Side-chain replacements in an antibody Fv directed at a corrinoid adenosyltransferase

The target is a corrinoid adenosyltransferase from an Elusimicrobiota bacterium, possibly a single domain of it: MKTRLGKGDDGTTRLADGTRVRKSDPRVAACGELDELNCRLGAARAALPRRLRGLSRSLLRIQTELFEIGGRKPPPGRFVRALELELRAMQTALPSLEGFVLPGGRRASVELHLARSACRRAERAAAALSRPAPGALPYLNRLSDWLFAAARRAS

The starting binder is an antibody Fv: VH: EVQLVESGGGLVQPGGSLRLSCAASGFTFSKFGIHWVRQAPGKGLEWVASIRPRSGRTSYADSVKGRFTISADTSKNTAYLQMNSLRAEDTAVYYCARNWFIVTHSGGYRDHPLDYWGQGTLVTVSS VL: DIQMTQSPSSLSASVGDRVTITCRASQSISDYLAWYQQKPGKAPKLLIYSSYVLESGVPSRFSGSRSGTDFTLTISSLQPEDFATYYCQQSYSSPFTFGQGTKVEIK

Predicted starting complex, target first:
Amino acid sequence: MKTRLGKGDDGTTRLADGTRVRKSDPRVAACGELDELNCRLGAARAALPRRLRGLSRSLLRIQTELFEIGGRKPPPGRFVRALELELRAMQTALPSLEGFVLPGGRRASVELHLARSACRRAERAAAALSRPAPGALPYLNRLSDWLFAAARRAS
Amino acid sequence: EVQLVESGGGLVQPGGSLRLSCAASGFTFSKFGIHWVRQAPGKGLEWVASIRPRSGRTSYADSVKGRFTISADTSKNTAYLQMNSLRAEDTAVYYCARNWFIVTHSGGYRDHPLDYWGQGTLVTVSS
Amino acid sequence: DIQMTQSPSSLSASVGDRVTITCRASQSISDYLAWYQQKPGKAPKLLIYSSYVLESGVPSRFSGSRSGTDFTLTISSLQPEDFATYYCQQSYSSPFTFGQGTKVEIK
Repeated sequence: MKTRLGKGDDGTTRLADGTRVRKSDPRVAACGELDELNCRLGAARAALPRRLRGLSRSLLRIQTELFEIGGRKPPPGRFVRALELELRAMQTALPSLEGFVLPGGRRASVELHLARSACRRAERAAAALSRPAPGALPYLNRLSDWLFAAARRAS
Repeated sequence: EVQLVESGGGLVQPGGSLRLSCAASGFTFSKFGIHWVRQAPGKGLEWVASIRPRSGRTSYADSVKGRFTISADTSKNTAYLQMNSLRAEDTAVYYCARNWFIVTHSGGYRDHPLDYWGQGTLVTVSS
Repeated sequence: DIQMTQSPSSLSASVGDRVTITCRASQSISDYLAWYQQKPGKAPKLLIYSSYVLESGVPSRFSGSRSGTDFTLTISSLQPEDFATYYCQQSYSSPFTFGQGTKVEIK
């Protein structure tokens, strides 16, 4: 006999802590946005050239960190610190930004801009929670800037 | 090996002028903001002014606006604080400090706090 | 201007004590709050940025937290080298104002 009901068929789902909630719950929406962001980072990694292996390693670390945040674990300060240090290094090496940046060009850069946009959606979804995990909003905010710098580097 | 070295402090009469210097080394000067923060004897820290050396963008505390001018010479990796119309309440140790800042994805700025400070130079305004 | 109200202005404590210092912003500053430590005759040293992120080389007994516009610096087990004056500063917008300081003294 085939499966009669899949997980979530009754309009509910389970959070990482085991709590059953409606799929319309803001916590479910935030988890969904974090999942999409993580997928976008995977797509960006697939598009990166070998000369940017360091950036690929950073994206893998970030995907692992997002998985923990999606599990409702508060990101430790060292996650934000790593983003800040990498962002500082990338921005120092990039030309000064004198004007408007349109997403486009090389595939890896386009994918990183798409990830940046998904990150901003994830941040908004997390901000809508009554009790977001401590540190989640600072992390997502810094990640948006990190992805912007990374997209410039990949262009 | 970041260094910020203040100089130019001393004794000056009320109404007088003084120019402080902050010589920077060990980092890309034009990529950082430079700040002046002062501390009156026995008192707390007071932010005074900042400059982004590349753009020349400046900000001032209300207590010094119109009297103090911050400037930078990127060819010398040096920031300056020109202090005019000095008053007794300007008596303080003046610290030079730096922050890094980023251009955000929306075109604005995000300022990091002051991650490196000089050792300060004393300004005394007294008759 | 954003006012930063720090409390207490001073406290006495023994080695090993848990110490808590608070700072309140007069308006929202997001998480853009720093904590500095200053010893007599020395320049301030950055301890914490983004309200809770430890600067490199800062011992893990220091921690920061935020609840709305209320920010807390905690020293979980005070050490002899921690007797100093502590300042908060907002880095949200200029003028980048400081709290008035909290002196932590030996009991």

Numbering is sequential along each chain. Binder residues are marked heavy or light, and all others belong to the target. The structures and binding effects described here are computed predictions, not measurements.

The site is largely helical and rich in charge. The heavy CDR3 loop reaches acidic E84 and D145, basic R88, R116 and R120, polar Q91, and hydrophobic L87, L97 and F148. The light chain meets G77, V80, R81, G135, P138, N141 and R142. Each trial modifies the parent sequence, meaning the best design so far, and is compared with it.

Trial 1. The replacements are Y to S at light position 52 and V to I at light position 53. The tyrosine rests on G77, G135 and P138, and the valine on G77, V80 and R81. The pair seems to hurt predicted binding and is not kept. The serine makes no lasting contact, and the isoleucine retains only V80. Reduced coverage of this surface is the likely cause, although the two effects cannot be separated.

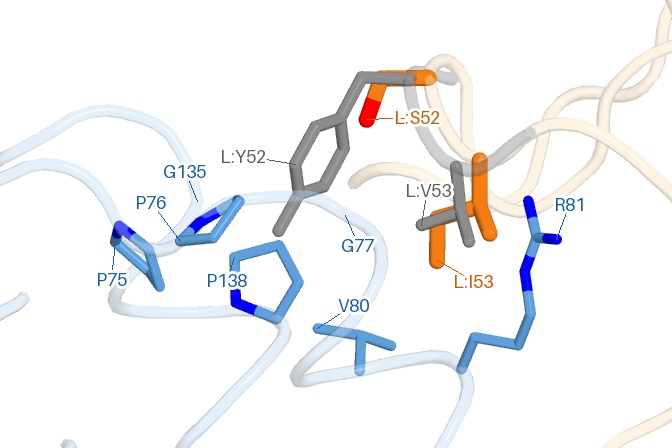
Light Y52 to S and V53 to I near G77, V80, R81 and P138, with old side chains gray, new ones orange and target residues blue. The close-ups each come from a single predicted structure, whose polar contacts are dashed; the text goes by what most predictions agree on, which may be fewer bonds.

Trial 2. W to L at heavy position 100 accompanies S to H at light position 50. The tryptophan lies against E84 and R88, and the serine hydrogen-bonds to R142. Predicted engagement is greatly reduced, and the parent sequence stands. The variant cannot be placed reliably on the target, so its contacts offer no explanation.

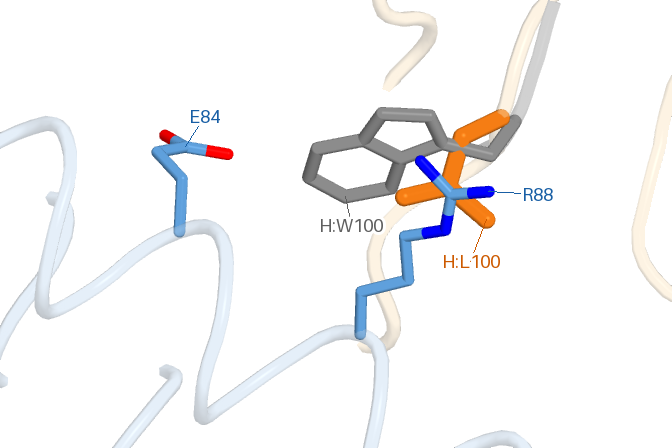
Heavy W100 to L beside E84 and R88, superimposed on the parent pose.

Trial 3. The replacement is R to L at heavy position 110, where the arginine forms salt bridges with E84 and D145 while lying near the like-charged R142. The modelled interface is worse, and the leucine is not retained. It packs against R142, and heavy I102 shifts from Q91 and D145 toward E84. The two salt bridges appear to be worth more than relief from the nearby positive charge.

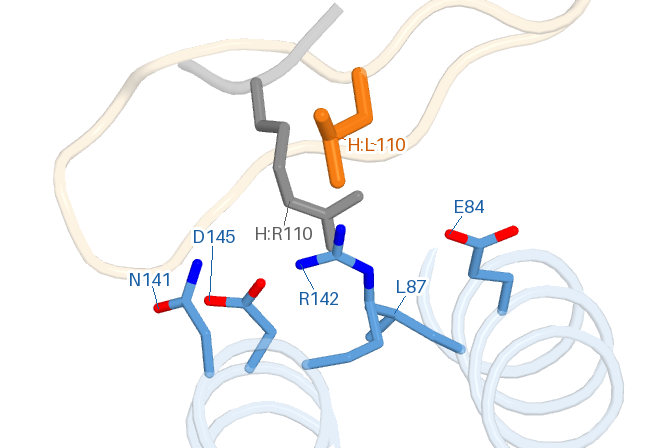
Heavy R110 to L among E84, R142 and D145.

Trial 4. D to Q at light position 31 changes a residue that touches P138 and pairs with the charge of R142. The variant is expected to bind more weakly than the parent sequence and is set aside. The glutamine only grazes P138, and several heavy CDR3 contacts rearrange. It probably gives up the salt bridge without supplying packing of its own in exchange.

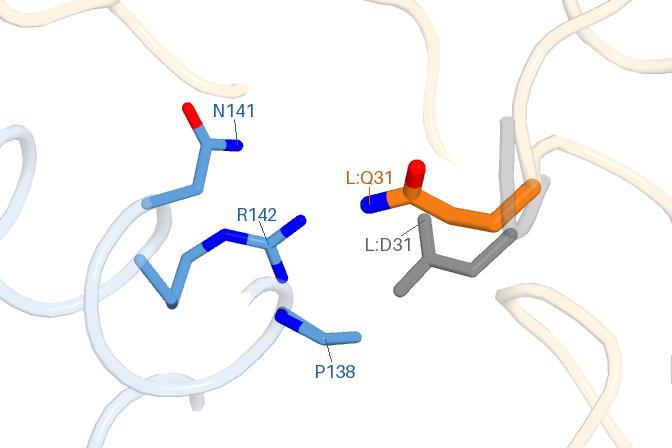
Light D31 to Q near P138, N141 and R142.

Trial 5. V to D at heavy position 103 is combined with D to K at light position 31. The valine contacts L97 and hydrogen-bonds through its backbone to Q91, while the original aspartate pairs with R142. The combination severely compromises predicted affinity and is dropped. No dependable bound structure emerges. A carboxylate beside L97 and a lysine facing R142 are both plausible liabilities, but neither is tested alone.

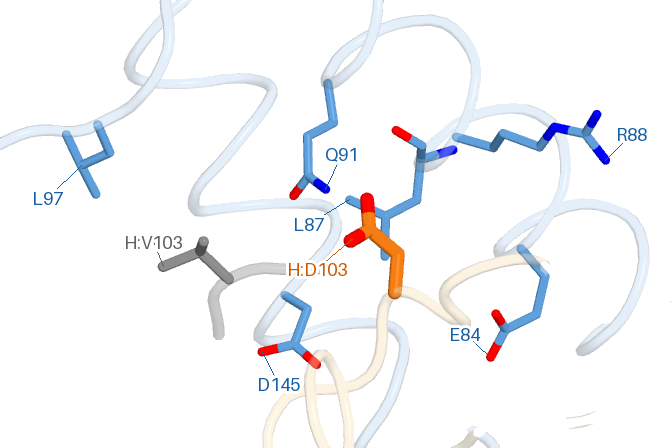
Heavy V103 to D near Q91 and L97, superimposed on the parent pose.

Trial 6. The heavy chain receives R to T at position 54 and H to E at position 105. The arginine hydrogen-bonds to S96. The histidine lies against R116, R120, S144 and F148, with a hydrogen bond to R120 and a backbone one to D145. The changes appear to harm computed binding and are not carried forward. The threonine scarcely reaches S96, whereas the glutamate forms salt bridges with R116 and R120 and still touches F148. New charge pairs thus need not yield a net gain, perhaps because desolvating them is costly or because the S96 bond is lost.

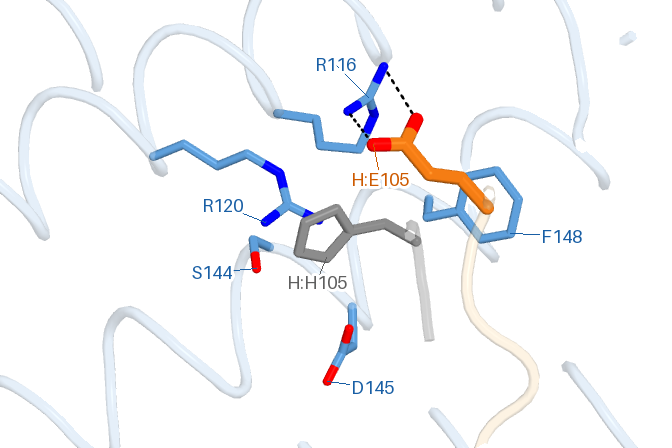
Heavy H105 to E beside R116, R120 and F148.

Trial 7. Y to K at light position 52 replaces the ring that covers G77, G135 and P138. Modelled engagement falls sharply, leaving the parent sequence in place. The lysine keeps G77 and hydrogen-bonds to the backbone of P75, but loses G135 and P138. Glycines leave the backbone exposed, and a broad ring probably covers such a surface better than a flexible, charged chain.

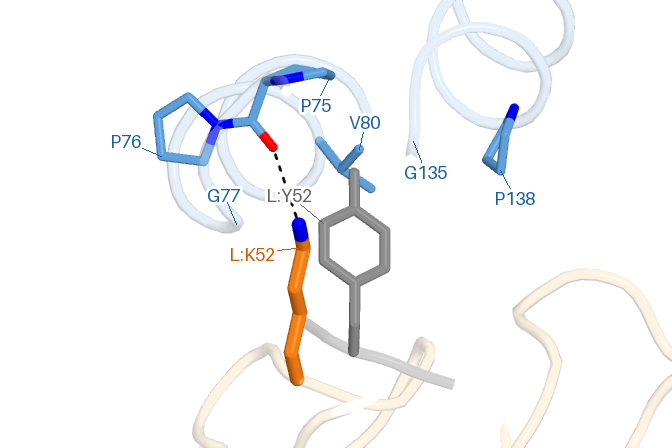
Light Y52 to K near P75, G77, G135 and P138.

Trial 8. The replacements are W to F at heavy position 100 and T to W at heavy position 104. The original tryptophan contacts E84 and R88, and the threonine lightly brushes D145 and F148. The predicted interface is far worse, and the pair is discarded. The variant has no trustworthy placement on the target. Crowding by the much larger residue at heavy position 104 is possible, but this trial cannot establish it.

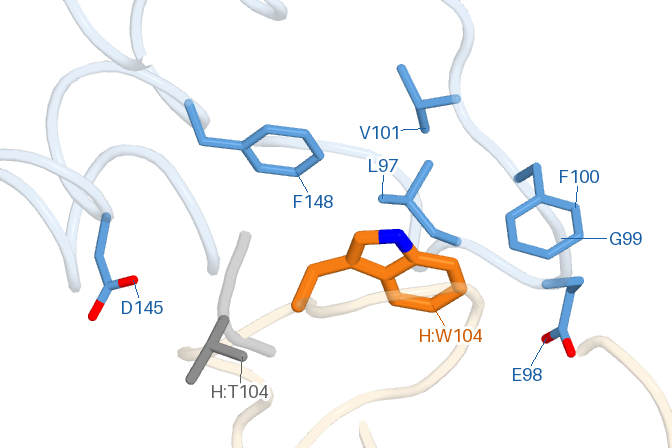
Heavy T104 to W near target L97, F100, D145 and F148.

Trial 9. F to Y at heavy position 32 adds a hydroxyl to a ring that rests against R88. Binding is expected to be on par with the parent sequence, which is retained. The tyrosine makes only marginal contact with R88, while heavy R54 gains packing against S96. These small changes may offset each other.

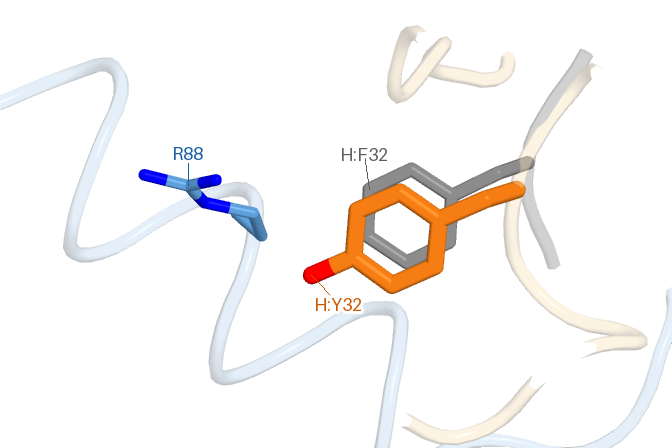
Heavy F32 to Y beside R88.

Trial 10. F to W at heavy position 32 accompanies V to Q at heavy position 103. The phenylalanine contacts R88, and the valine engages Q91 and L97. The pair boosts predicted affinity, and this variant becomes the parent sequence. The tryptophan still lies against R88, and the glutamine preserves both the L97 contact and the backbone bond to Q91, while heavy W100 loses E84. These contacts do not explain the gain, and neither replacement can take sole credit.

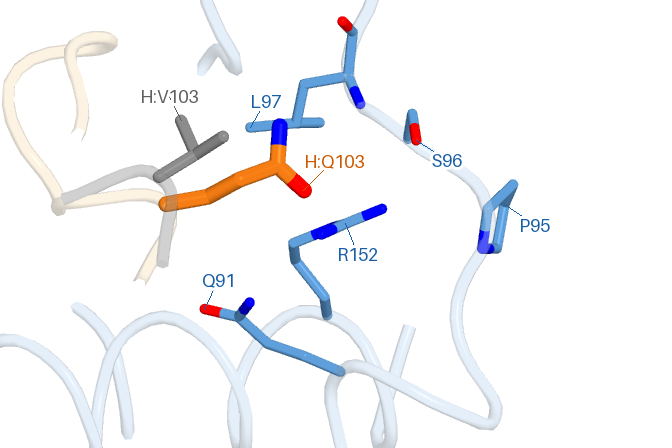
Heavy V103 to Q near Q91, L97 and R152.

Trial 11. R to E at heavy position 110 is paired with Y to L at light position 52. The arginine bridges E84 and D145 and touches R142. The tyrosine covers G77, G135 and P138 and, in this parent, hydrogen-bonds to the P75 backbone. Predicted binding suffers badly, and neither change is kept. The glutamate sits near the like-charged D145, the leucine retains only G135, and light D31 loses its salt bridge to R142. Both charge reversal and loss of the ring probably contribute, consistent with trials 3 and 7.

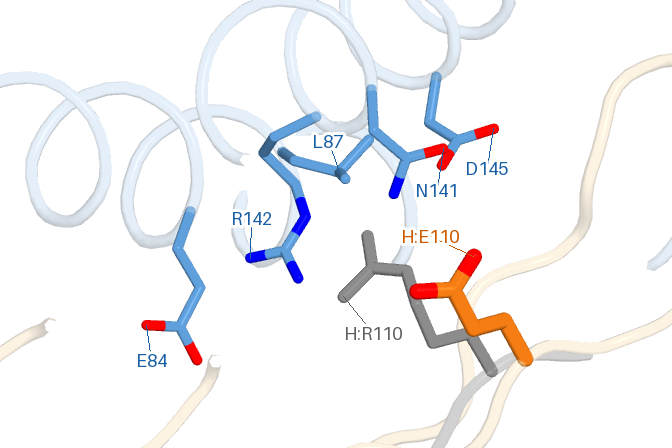
Heavy R110 to E among E84, R142 and D145.

Trial 12. D to I at light position 31 replaces the aspartate that contacts P138 and R142. Computed engagement is comparable to that of the parent sequence, which stays unchanged. The isoleucine lies against L137, P138 and N141. Elsewhere, light Y49 gains a hydrogen bond to E84, and heavy H105 loses its bonds to R120 and D145. Unlike the glutamine of trial 4, isoleucine seems to provide enough packing to compensate for the salt bridge.

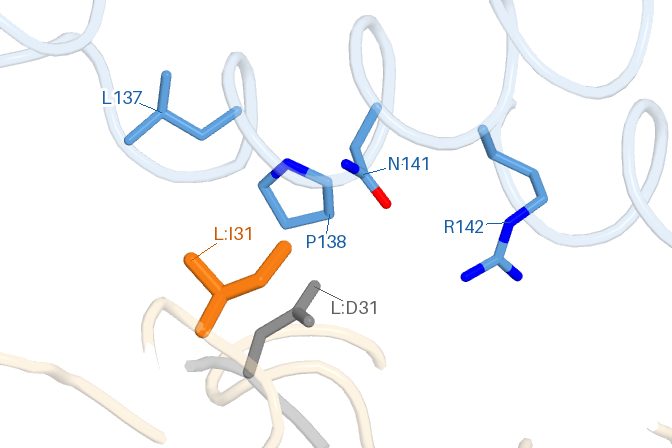
Light D31 to I near L137, P138, N141 and R142.

Trial 13. W to F at heavy position 100 is now made alone, in a parent where the tryptophan rests on R88. The modelled interface is better, and the replacement enters the parent sequence. The phenylalanine keeps R88 and adds Q91, suggesting that the smaller ring fits this stretch of helix more closely. This points to the tryptophan at heavy position 104 as the liability in trial 8, although the parent sequences differ.

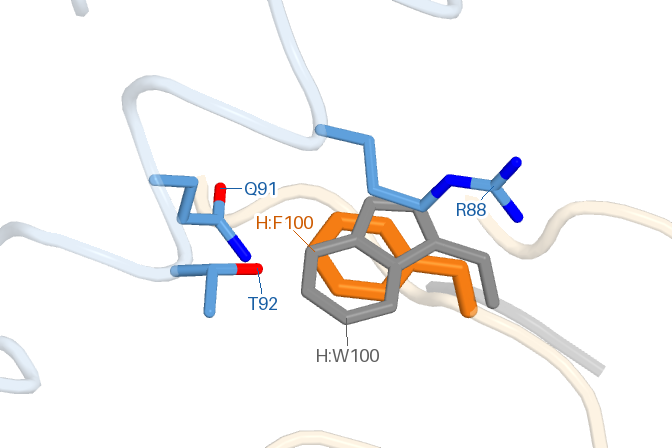
Heavy W100 to F beside R88, Q91 and T92.

Trial 14. Y to I at light position 49 alters a framework residue that only skims R81 and E84. The variant is expected to bind about as well as the parent sequence and is not adopted. The isoleucine has no persistent target contact, while hydrogen bonds appear from heavy H112 to E84 and from light Y52 to the P75 backbone. The position seems peripheral.

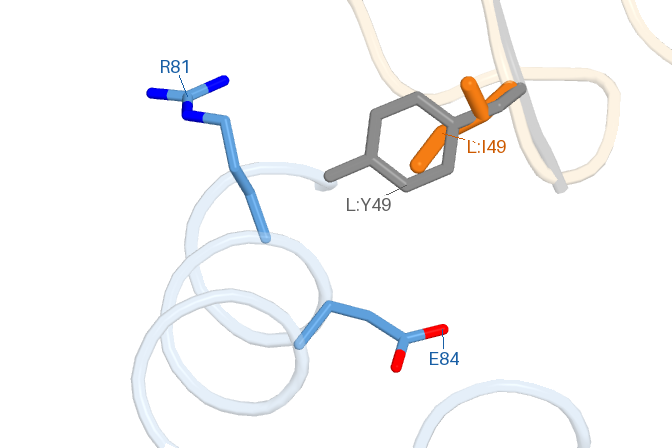
Light Y49 to I near R81 and E84.

Trial 15. The heavy chain receives R to Y at position 110 and H to E at position 112. The arginine pairs with E84 and D145, and the histidine just reaches E84. Predicted affinity is greatly compromised, so the parent sequence remains. The bound arrangement is too uncertain to interpret. Removing a positive charge and adding a negative one near two target carboxylates is nevertheless a plausible cause.

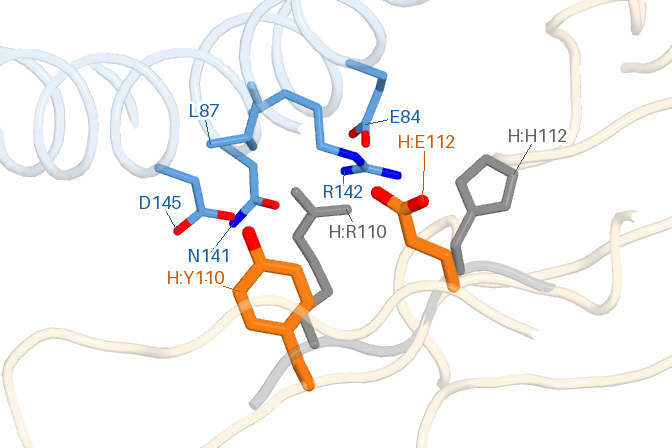
Heavy R110 to Y and H112 to E near E84, R142 and D145, superimposed on the parent pose.

Trial 16. I to V at heavy position 102 accompanies H to F at heavy position 105. The isoleucine contacts L87 and D145, and the histidine now hydrogen-bonds to R116 and lies against R116, R120 and F148. The pair seems to help predicted binding and is carried into the parent sequence. The valine keeps both contacts, while the phenylalanine settles against P103, H113, R116 and F148. Heavy K31 also gains a hydrogen bond to the T92 backbone. Nonpolar ring packing may suit this patch better than polar bonding, although a contribution from the valine cannot be excluded.

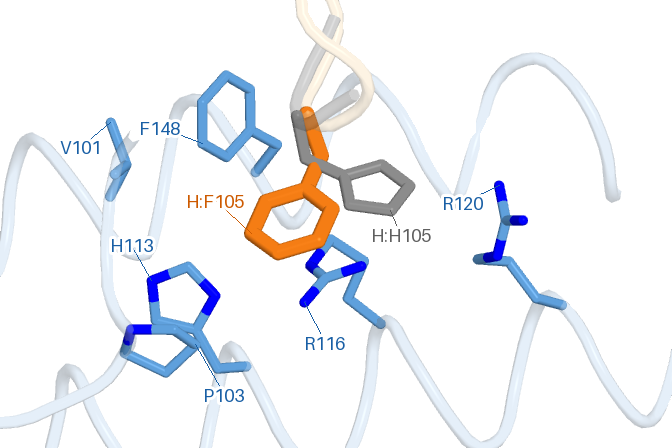
Heavy H105 to F among P103, H113, R116 and F148.

Trial 17. F to Y at heavy position 105 is combined with V to N at light position 53. The phenylalanine contacts P103, H113, R116 and F148, and the valine contacts G77, V80 and R81. Modelled engagement is reduced, and the pair is not kept. The tyrosine preserves the ring's contacts, but the asparagine retains only R81. Light Y52 also loses G135 and P138, and light L54 loses its backbone bond to R81. This suggests a loosened light CDR2, though the added hydroxyl may also carry a cost.

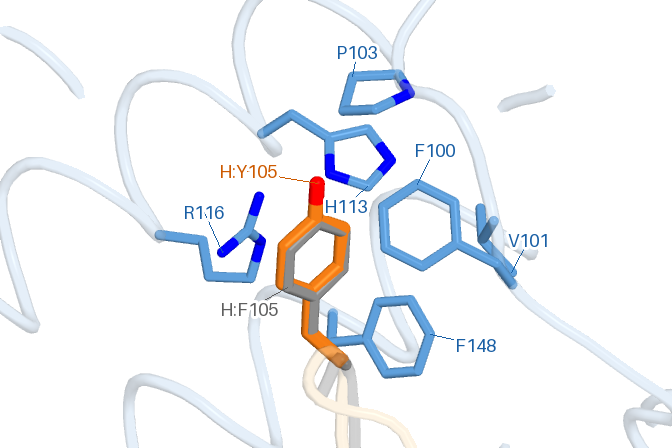
Heavy F105 to Y among P103, H113, R116 and F148.

The best design overall is that of trial 16, which is predicted to bind far better than the starting Fv, with a confidently modelled interface. It carries heavy W32, F100, V102, Q103 and F105 with an unchanged light chain: VH: EVQLVESGGGLVQPGGSLRLSCAASGFTFSKWGIHWVRQAPGKGLEWVASIRPRSGRTSYADSVKGRFTISADTSKNTAYLQMNSLRAEDTAVYYCARNFFVQTFSGGYRDHPLDYWGQGTLVTVSS VL: DIQMTQSPSSLSASVGDRVTITCRASQSISDYLAWYQQKPGKAPKLLIYSSYVLESGVPSRFSGSRSGTDFTLTISSLQPEDFATYYCQQSYSSPFTFGQGTKVEIK

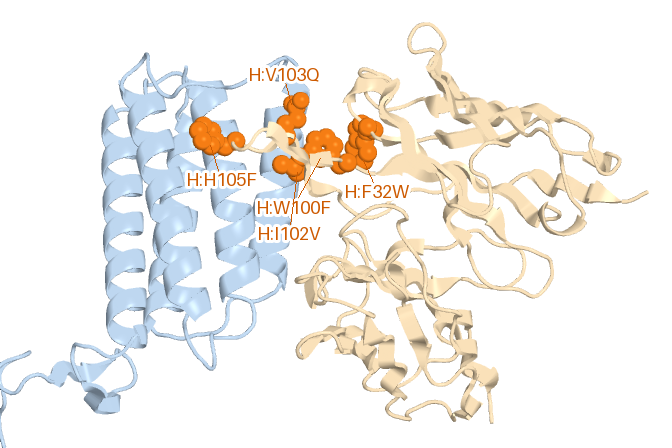
The final complex, with the target pale blue, the binder pale orange and side chains that differ from the start as orange spheres.

Against this target, the predictions favor aromatic packing around a preserved set of charge pairs. Heavy R110 bridges E84 and D145, and heavy D115 pairs with R88, which also supports the rings at heavy positions 32 and 100. Phenylalanine at heavy position 100 is the only gain isolated by a single replacement. Paired changes support heavy W32 with Q103, which meets Q91 and L97, and heavy V102 with F105, which lies against P103, H113, R116 and F148.

On the light chain, the predictions favor tyrosine at position 52 over the glycine- and proline-rich surface, with valine beside it at position 53. Light position 31 accepts either an aspartate that pairs with R142 or an isoleucine that packs nearby, but fares worse with a glutamine that does neither. The models argue against removing the positive charge at heavy position 110 or the ring at light position 52. Less certainly, because the evidence comes from pairs, they also disfavor a bulky residue at heavy position 104 and acidic residues at heavy positions 103, 105 and 112.